The target is a DUF2267 domain-containing protein from Hyphomicrobiales.

Target sequence: MSHMSQTSFGDLNHAAQQAQQWVKELARDLRWSEPSACRLLRCVLHTLRDWLSEAEMADLSAQLPVLVRGMYFEGWKPSAAAHGRKKRDFVLSVRNSFGYDEDVDFDVAVNAVFMLLDRHISHGEIVQVRASMKKSLRQLWPAD

Starting minibinder sequence: QEPVEELLDAADRQISRLRALARRRRKRKDDDDDDDDDDEEIKEAMREIIETFKRIQRAFDQMLQQ

Predicted complex (target, then binder):
């Protein structure tokens, strides 16, 4: 019979529960559906991944639950350095990836994702990632 | 059917390797020939991670069908 033991099933179930927790928290914070919150999370993670240096991107990825880490790496392609220098450019990049929705305030939406990250990622890692970002982008993270 | 525990362990090792490669590149600085080789190693490490997560997702989907 298959070697899919209770331990292996438990590991997958736990990974799924961690990812669901993040999506549910975000959906609750925004008062959005879970599918929409999940799509937003993907867009923000992809933008952040592409805008960090490779060292910073790798260090941050180690703090993500395994299925959220999968979202973070999904669709990655070798590319040139990040394009924007300002918080507004980051938010516009997320908006472009998510799709146009006149009812969505993307400043609020992106802030909610960074609040989510701040709650789940160790404070030491947040300090390191913020310090390595350009000064104008550090405002993406919640204030100390 | 892929053993999910080994895939999760591989993902952790691949992330650790990516972090080590990225740290080594930062230490070497820019403007010599070794930057191109380091960049390619990092890109390959990221491709490995992406493939491992695709396999994890397939294992998860297969488990849910039972």
């Amino acid at each position: 019979m298959s070697h899919m033991s209770q331990t292996s099933f438990g590991d997958l179930n736990h990974a799924a529960q961690q990812a669901q927790q993040w999506v549910k928290e975000l959906a609750r914070d925004l008062r959005w559906s879970e599918p929409s919150a999940c799509r937003l999370l993907r867009c923000v993670l992809h933008t952040l991944r592409d805008w960090l240096s490779e060292a910073e991107m790798a260090d941050l990825s180690a703090q993500l639950p395994v299925l959220v880490r999968g979202m973070y790496f999904e669709g990655w392609k070798p590319s040139a350095a990040a394009h924007g220098r300002k918080k507004r450019d980051f938010v516009l990049s997320v908006r472009n990836s998510f799709g146009y929705d006149e009812d969505v305030d993307f400043d609020v939406a992106v802030n909610a994702v960074f609040m989510l990250l701040d709650r789940h990622i160790s404070h030491g890692e947040i300090v390191q990632v913020r310090a390595s970002m350009k000064k104008s982008l550090r405002q993406l993270w919640p204030a100390d | 059917q892929e053993p999910v525990e080994e895939l999760l362990d591989a993902a952790d090792r691949q992330i650790s390797r990516l972090r080590a490669l990225a740290r080594r590149r930062r230490k070497r600085k820019d403007d010599d020939d070794d930057d191109d080789d380091d960049d390619e190693e990092i890109k390959e490490a990221m491709r490995e991670i992406i493939e491992t997560f695709k396999r994890i997702q397939r294992a998860f989907d297969q488990m849910l069908q039972q």

All structures and effects on binding described here were predicted rather than measured, and may be mistaken.

The first candidate combined three mutations in the binder's first helix: Arg19 to His, Ala22 to Leu and Arg26 to Gln. Together they were computed to be unfavorable, and the starting design was retained. Arg19 had lain across target Ala58, Asp59 and Ala62, forming a salt bridge with the aspartate. Ala22 had rested against target Glu54 and Ala55, while Arg26 only grazed Ala55. The candidate could not be placed reliably on the target. Losing the salt bridge was a plausible cause, since histidine is shorter and mostly uncharged.

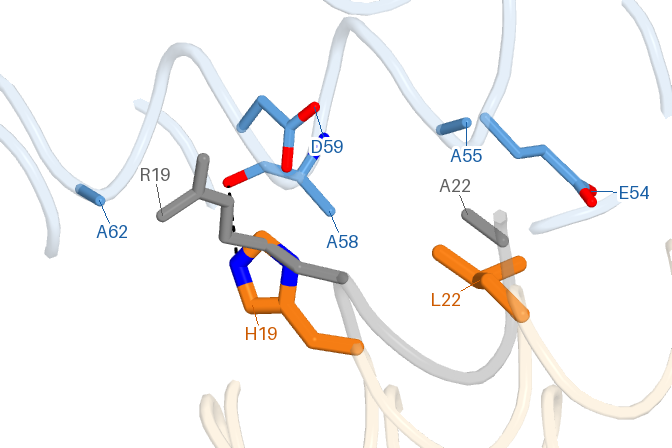
Arg19 to His and Ala22 to Leu near target Glu54, Ala55, Ala58, Asp59 and Ala62, with old side chains in gray, new ones in orange and target residues in blue. Dashes in these pictures mark polar contacts in a single prediction; only those that persist from model to model count as bonds in the text.

Changing Leu8 to Ala and Phe53 to Val was also computed to be unfavorable relative to the starting design. From opposite helices, both binder residues had touched target Val66, and Phe53 had also covered target Arg69 and Gly70. No dependable binding arrangement emerged. Shrinking both side chains probably left this patch poorly covered, though their separate effects were unknown.

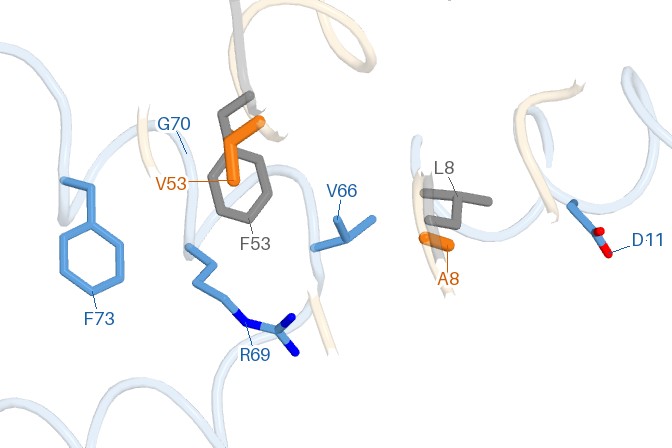
Phe53 to Val and Leu8 to Ala, with target Asp11, Val66, Arg69, Gly70 and Phe73.

Ile15 to Val, in the first helix, was computed to be favorable, and this candidate became the best design so far. The isoleucine had contacted target Ala62, Arg69 and Phe73. Valine, smaller by one carbon, still met Ala62 and Arg69 but no longer reached Phe73. A lost contact did not itself explain the gain, although the smaller side chain may have fitted more easily.

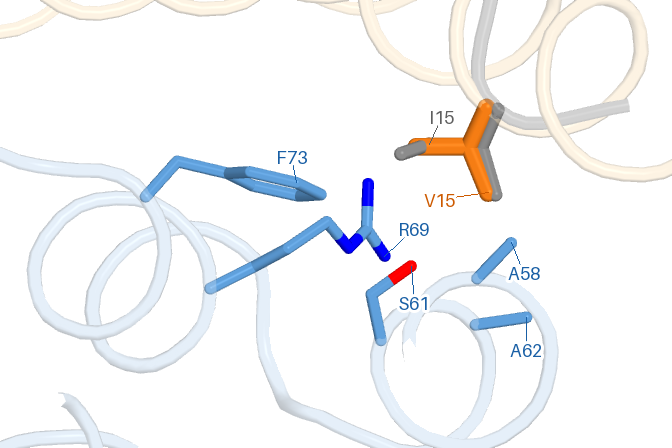
Ile15 to Val beside target Ala58, Ser61, Ala62, Arg69 and Phe73.

Gln1 to Asn was computed to be neutral and was not kept. Neither amide side chain, at the binder's amino terminus, made a lasting contact with the target.

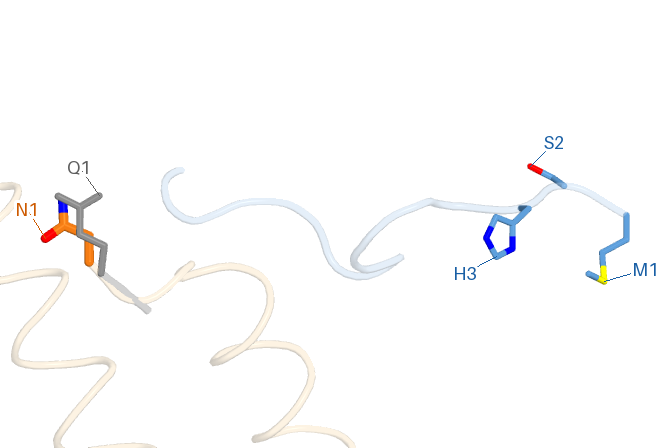
Gln1 to Asn, with target Met1, Ser2 and His3.

For Met63 to Ile, near the end of the second helix, the computed effect was unfavorable. Methionine had nestled against target Phe9 and Leu12, whereas with isoleucine the binder's position became uncertain. Both residues are hydrophobic, so shape was the likelier issue: isoleucine branches next to the backbone and lacks methionine's reach and flexibility. Met63 was retained.

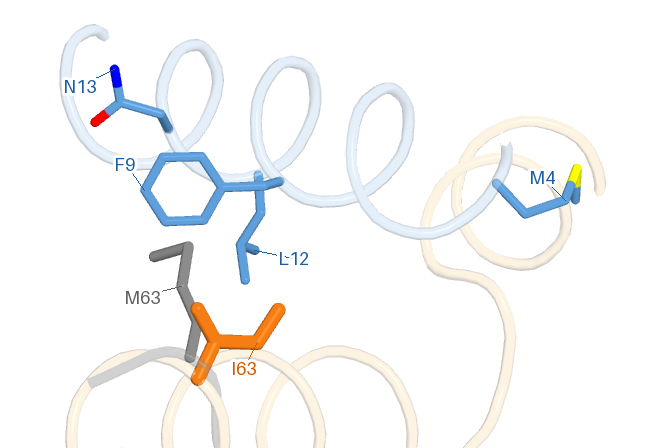
Met63 to Ile among target Met4, Phe9, Leu12 and Asn13.

The second-helix mutation Met46 to Arg was computed to be favorable and joined Val15 in the best design so far. Methionine had contacted target Met57, Phe73 and Trp76, while arginine lay along Trp76 and Pro78 in a target loop. Binder Leu18 traded target Met57 for Trp76, and binder Phe53 gained target Phe73. Binder Val15 and Ile42 lost touch with target Arg69 and Glu54, respectively. Arginine may have suited the loop because its long stem can rest on a ring while its charged tip stays near water or backbone oxygens.

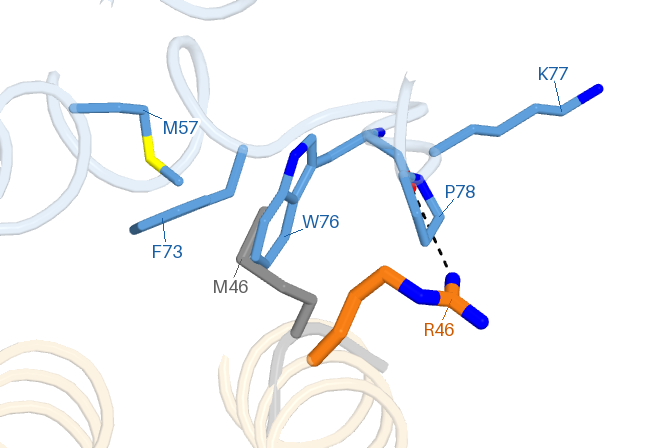
Met46 to Arg, with target Met57, Phe73, Trp76, Lys77 and Pro78.

The next candidate paired Phe60 to Ala with Gln62 to Glu. It was computed to be strongly favorable, and both second-helix mutations were carried forward. Phe60 had sat against target Ala16 and Leu67, whereas alanine touched Leu12 and Leu67. Position 62 had no persistent target contact in either form. Binder Ile42 regained target Glu54, and binder Leu8 lost target Asp11. Removing the bulky ring may have let the helix settle better, but a contribution from the glutamate could not be excluded.

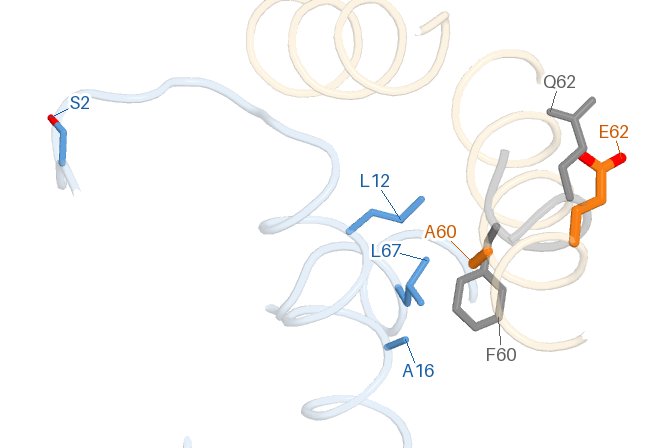
Phe60 to Ala and Gln62 to Glu, with target Ser2, Leu12, Ala16 and Leu67.

Met63 to Phe was computed to be unfavorable against this updated design and was discarded. The ring met the same target residues as methionine now did: Phe9, Leu12 and Asn13. Binder Ile56 gained target Val66, but binder Ala60 lost target Leu12. As with isoleucine, a less adaptable side chain seemed to fit poorly, here perhaps by displacing the neighboring helical turn.

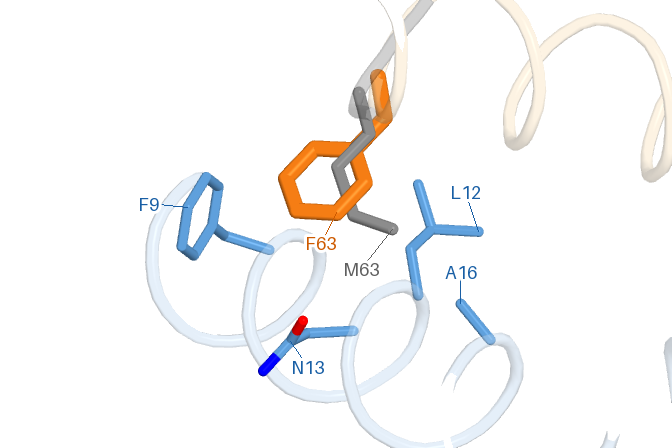
Met63 to Phe next to target Phe9, Leu12, Asn13 and Ala16.

On its own, Ala22 to Leu made essentially no computed difference, so alanine stayed. Leucine kept the contact with target Glu54 but not Ala55. Binder Arg46 gained a salt bridge to target Glu54, and binder Leu8 regained target Asp11. Conversely, binder Arg23 lost a salt bridge to target Asp59, and binder Leu18 lost target Phe73 and Trp76. These shifts apparently balanced, suggesting that Leu22 had not been the main problem in the first candidate.

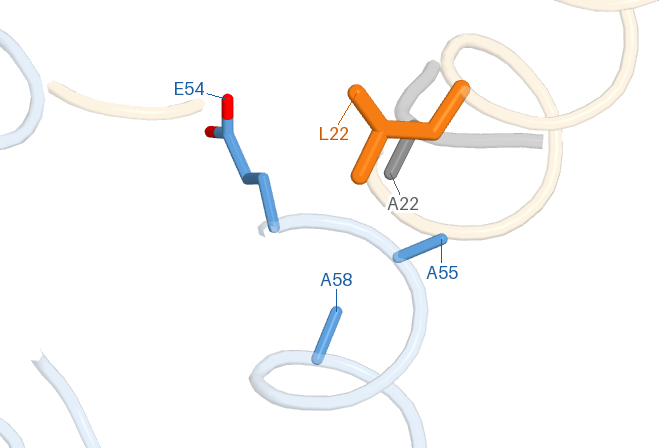
Ala22 to Leu, with target Glu54, Ala55 and Ala58.

Asp9 to His, in the first helix, was likewise computed to be neutral and was not adopted. Neither residue engaged the target consistently, which probably explained why removing the negative charge mattered so little.

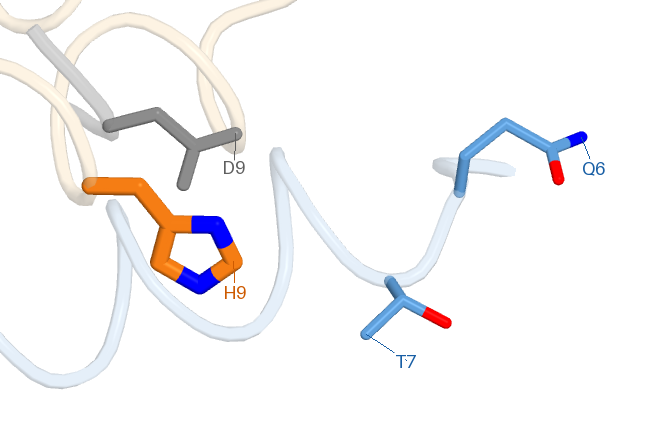
Asp9 to His near target Gln6 and Thr7.

Replacing Arg26 with Met left the computed outcome about the same, and arginine was kept. Both side chains merely brushed target Ala55. The charge here appeared dispensable, which pointed further toward position 19 as the source of the first candidate's decline.

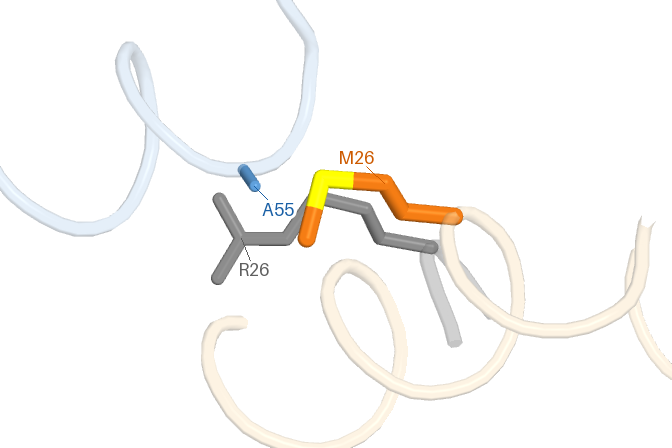
Arg26 to Met beside target Ala55.

Ala60 to Ser together with Met63 to Tyr was computed to be strongly unfavorable, and neither was kept. Serine held on to target Leu67 but lost Leu12, while tyrosine preserved methionine's contacts with target Phe9, Leu12 and Asn13. Binder Arg25 gained some contact with target Glu54 as binder Ile42 lost it. Binder Arg46 also lost a hydrogen bond it had been making to the backbone of target Trp76. Placing hydroxyl groups on a largely hydrophobic patch may have compounded the poor fit of a ring at position 63.

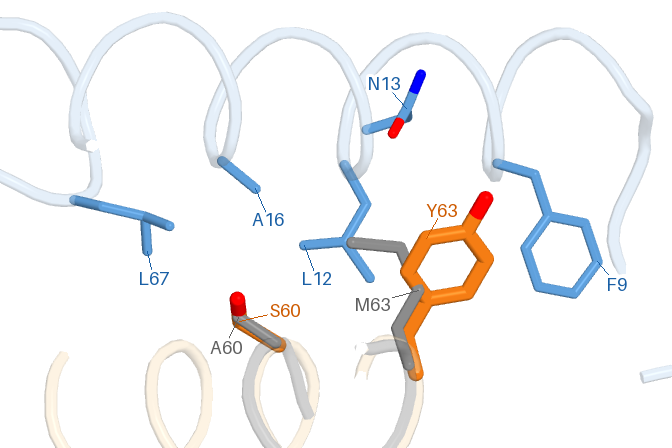
Met63 to Tyr and Ala60 to Ser, with target Phe9, Leu12, Asn13, Ala16 and Leu67.

The computed effect of Arg19 to Tyr was strongly unfavorable, so arginine remained. It had spanned target Ala58 and Ala62 while pairing with Asp59, and without it the complex could not be modelled with confidence. Tyrosine offers hydrophobic surface but no positive charge. Taken with the earlier candidate bearing histidine, this suggested that the site needed a long, positively charged side chain.

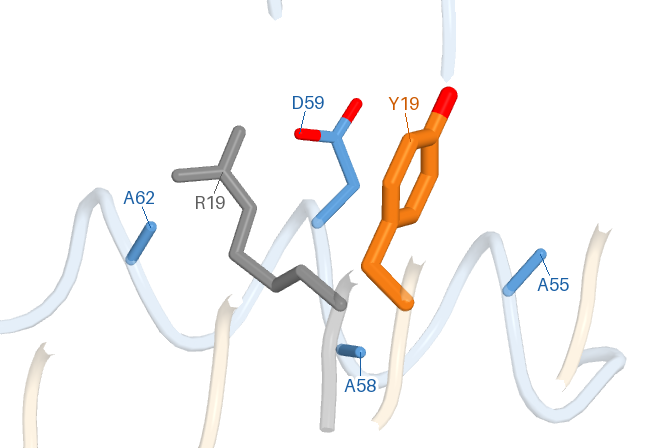
Arg19 to Tyr opposite target Ala55, Ala58, Asp59 and Ala62.

Further along the first helix, Arg25 to Tyr was computed to be strongly unfavorable as well and was rejected. Arginine had formed a salt bridge with target Glu54, whereas tyrosine found no stable partner. Binder Arg46 took up a salt bridge with Glu54 but gave up its hydrogen bond to the target Trp76 backbone. Binder Phe53 and Met63 also lost target Val66 and Phe9, respectively. The Arg25 charge pair thus seemed to help position the whole binder.

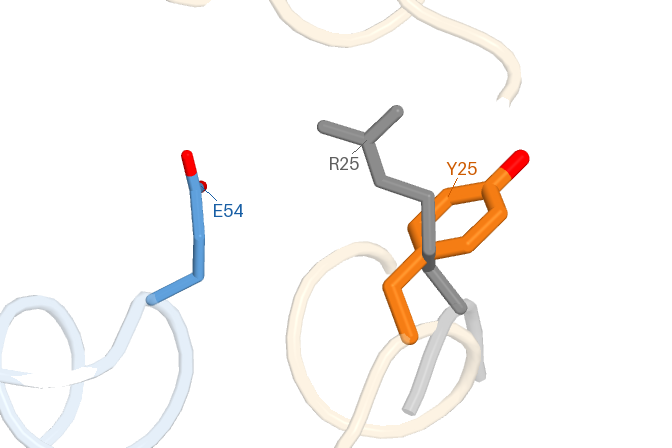
Arg25 to Tyr, with target Glu54.

A candidate carrying Asp12 to Ser, Leu18 to Glu and Arg46 to Asp was computed to be strongly unfavorable, and all three were dropped. Asp12 had formed a salt bridge with target Arg69, and Leu18 had lain against target Ala58, Phe73 and Trp76. Arg46 had run along target Trp76, Lys77 and Pro78, hydrogen bonding to the Trp76 backbone. No convincing complex was obtained. The candidate removed a charge pair and put acids where they could face aromatic rings and the acidic target Glu54, and any of these changes could have been responsible.

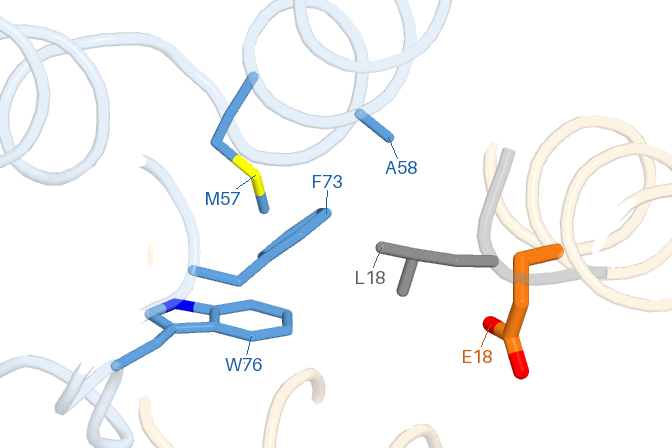
Leu18 to Glu, with the candidate overlaid on the earlier design's pose, near target Met57, Ala58, Phe73 and Trp76.

Three second-helix mutations, Ile42 to Phe, Phe53 to Tyr and Gln57 to Leu, were jointly computed to be favorable and entered the best design so far. Phe42 kept isoleucine's contact with target Glu54 and added Trp76. Tyr53 gave up target Val66 but still covered Arg69, Gly70 and Phe73, and formed a hydrogen bond to Arg69. Where Gln57 had only skimmed target Leu67, leucine settled against Leu67 and Gly70. Binder Arg46 lost its hydrogen bond to the target Trp76 backbone. The added hydrophobic coverage and new hydrogen bond plausibly outweighed the losses, but no single mutation could be credited.

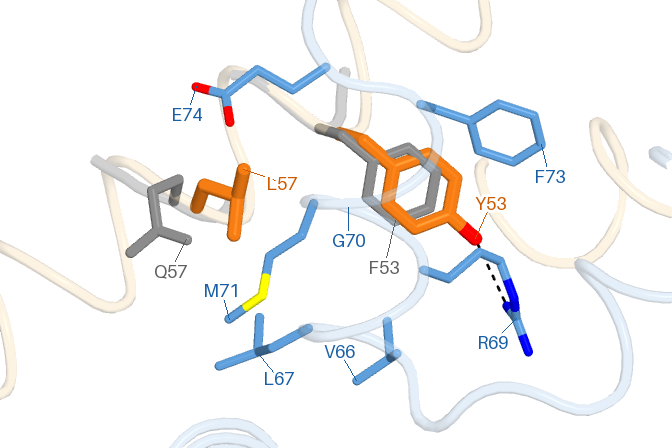
Phe53 to Tyr and Gln57 to Leu, with target Val66, Leu67, Arg69, Gly70, Met71, Phe73 and Glu74.

Ile50 to Met was computed to be neutral, and isoleucine was retained. Both second-helix side chains touched target Trp76, and methionine also reached Gly75. Either hydrophobic shape seemed adequate, with no evident benefit from the extra contact.

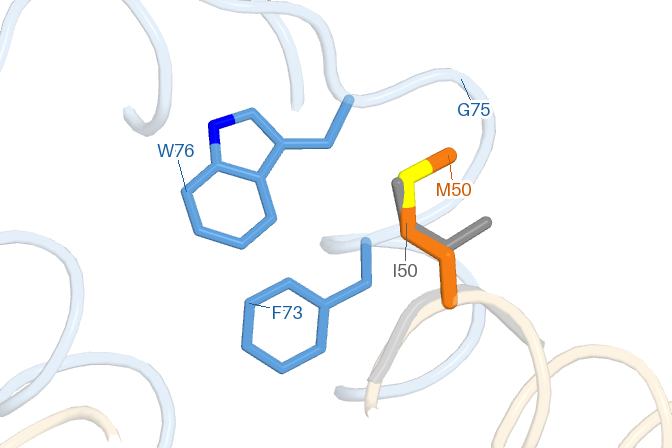
Ile50 to Met, with target Phe73, Gly75 and Trp76.

The combination of Phe42 to Leu, Ala60 to Pro and Leu64 to Phe was computed to be unfavorable and was not kept. Leu42 retained target Glu54 but lost Trp76, Pro60 retained target Leu12 but lost Leu67, and position 64 moved from target Ala16 to Phe9. Among other shifts, binder Arg46 replaced binder Arg25 as the salt-bridge partner of target Glu54. Proline cannot donate a backbone hydrogen bond and may have distorted the helix, though the lost contacts could also have accounted for the result.

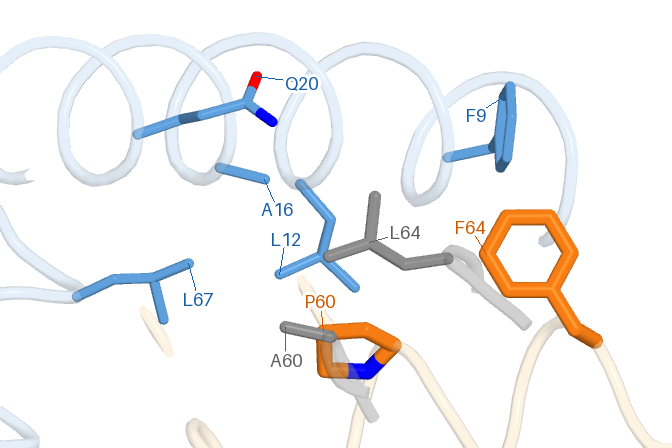
Ala60 to Pro and Leu64 to Phe, with target Phe9, Leu12, Ala16, Gln20 and Leu67.

The best design overall carried Ile15 to Val, Ile42 to Phe, Met46 to Arg, Phe53 to Tyr, Gln57 to Leu, Phe60 to Ala and Gln62 to Glu. It was computed to be much more favorable than the starting design, and its interface was predicted with confidence.

Final sequence: QEPVEELLDAADRQVSRLRALARRRRKRKDDDDDDDDDDEEFKEARREIIETYKRILRAADEMLQQ

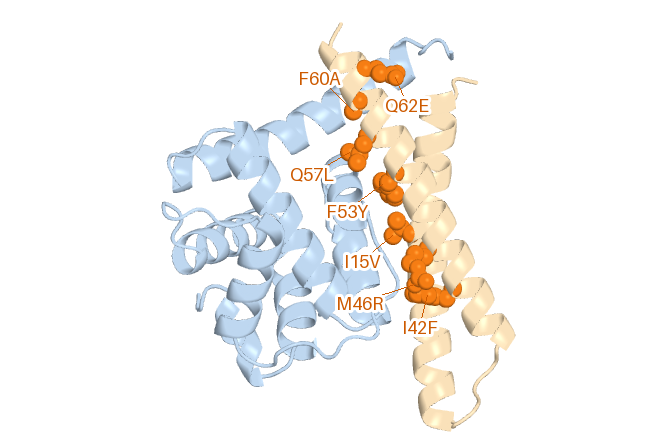
The final complex, with the target in pale blue, the binder in pale orange and side chains that differ from the start as orange spheres.

The predictions favored a binder that paired charges along its first helix. The clearest requirements were arginines at positions 19 and 25, facing target Asp59 and Glu54. Binder Asp12 also paired with target Arg69, although it was never tested alone. Between these charges, a compact Val15 suited target Ala62 and Arg69, and the hydrophobic Leu18 covered target Ala58, Phe73 and Trp76.

On the second helix, the predictions favored arginine at position 46, along target Trp76 and Pro78. As a group, they also favored Phe42 against target Trp76, Tyr53 over target Arg69, Gly70 and Phe73, and Leu57 against target Leu67. Around target Phe9, Leu12 and Leu67, the preferred arrangement was a small alanine at position 60, introduced together with Glu62, and a flexible methionine at 63. Binder positions 1, 9, 22, 26 and 50 tolerated the single mutations tried.

The predictions argued against replacing Arg19 or Arg25 with uncharged rings, and against branched or aromatic side chains at position 63. With less certainty, because these changes came in combinations, they also argued against shrinking Leu8 and the ring at 53, placing acids at 18 and 46, and using serine or proline at 60.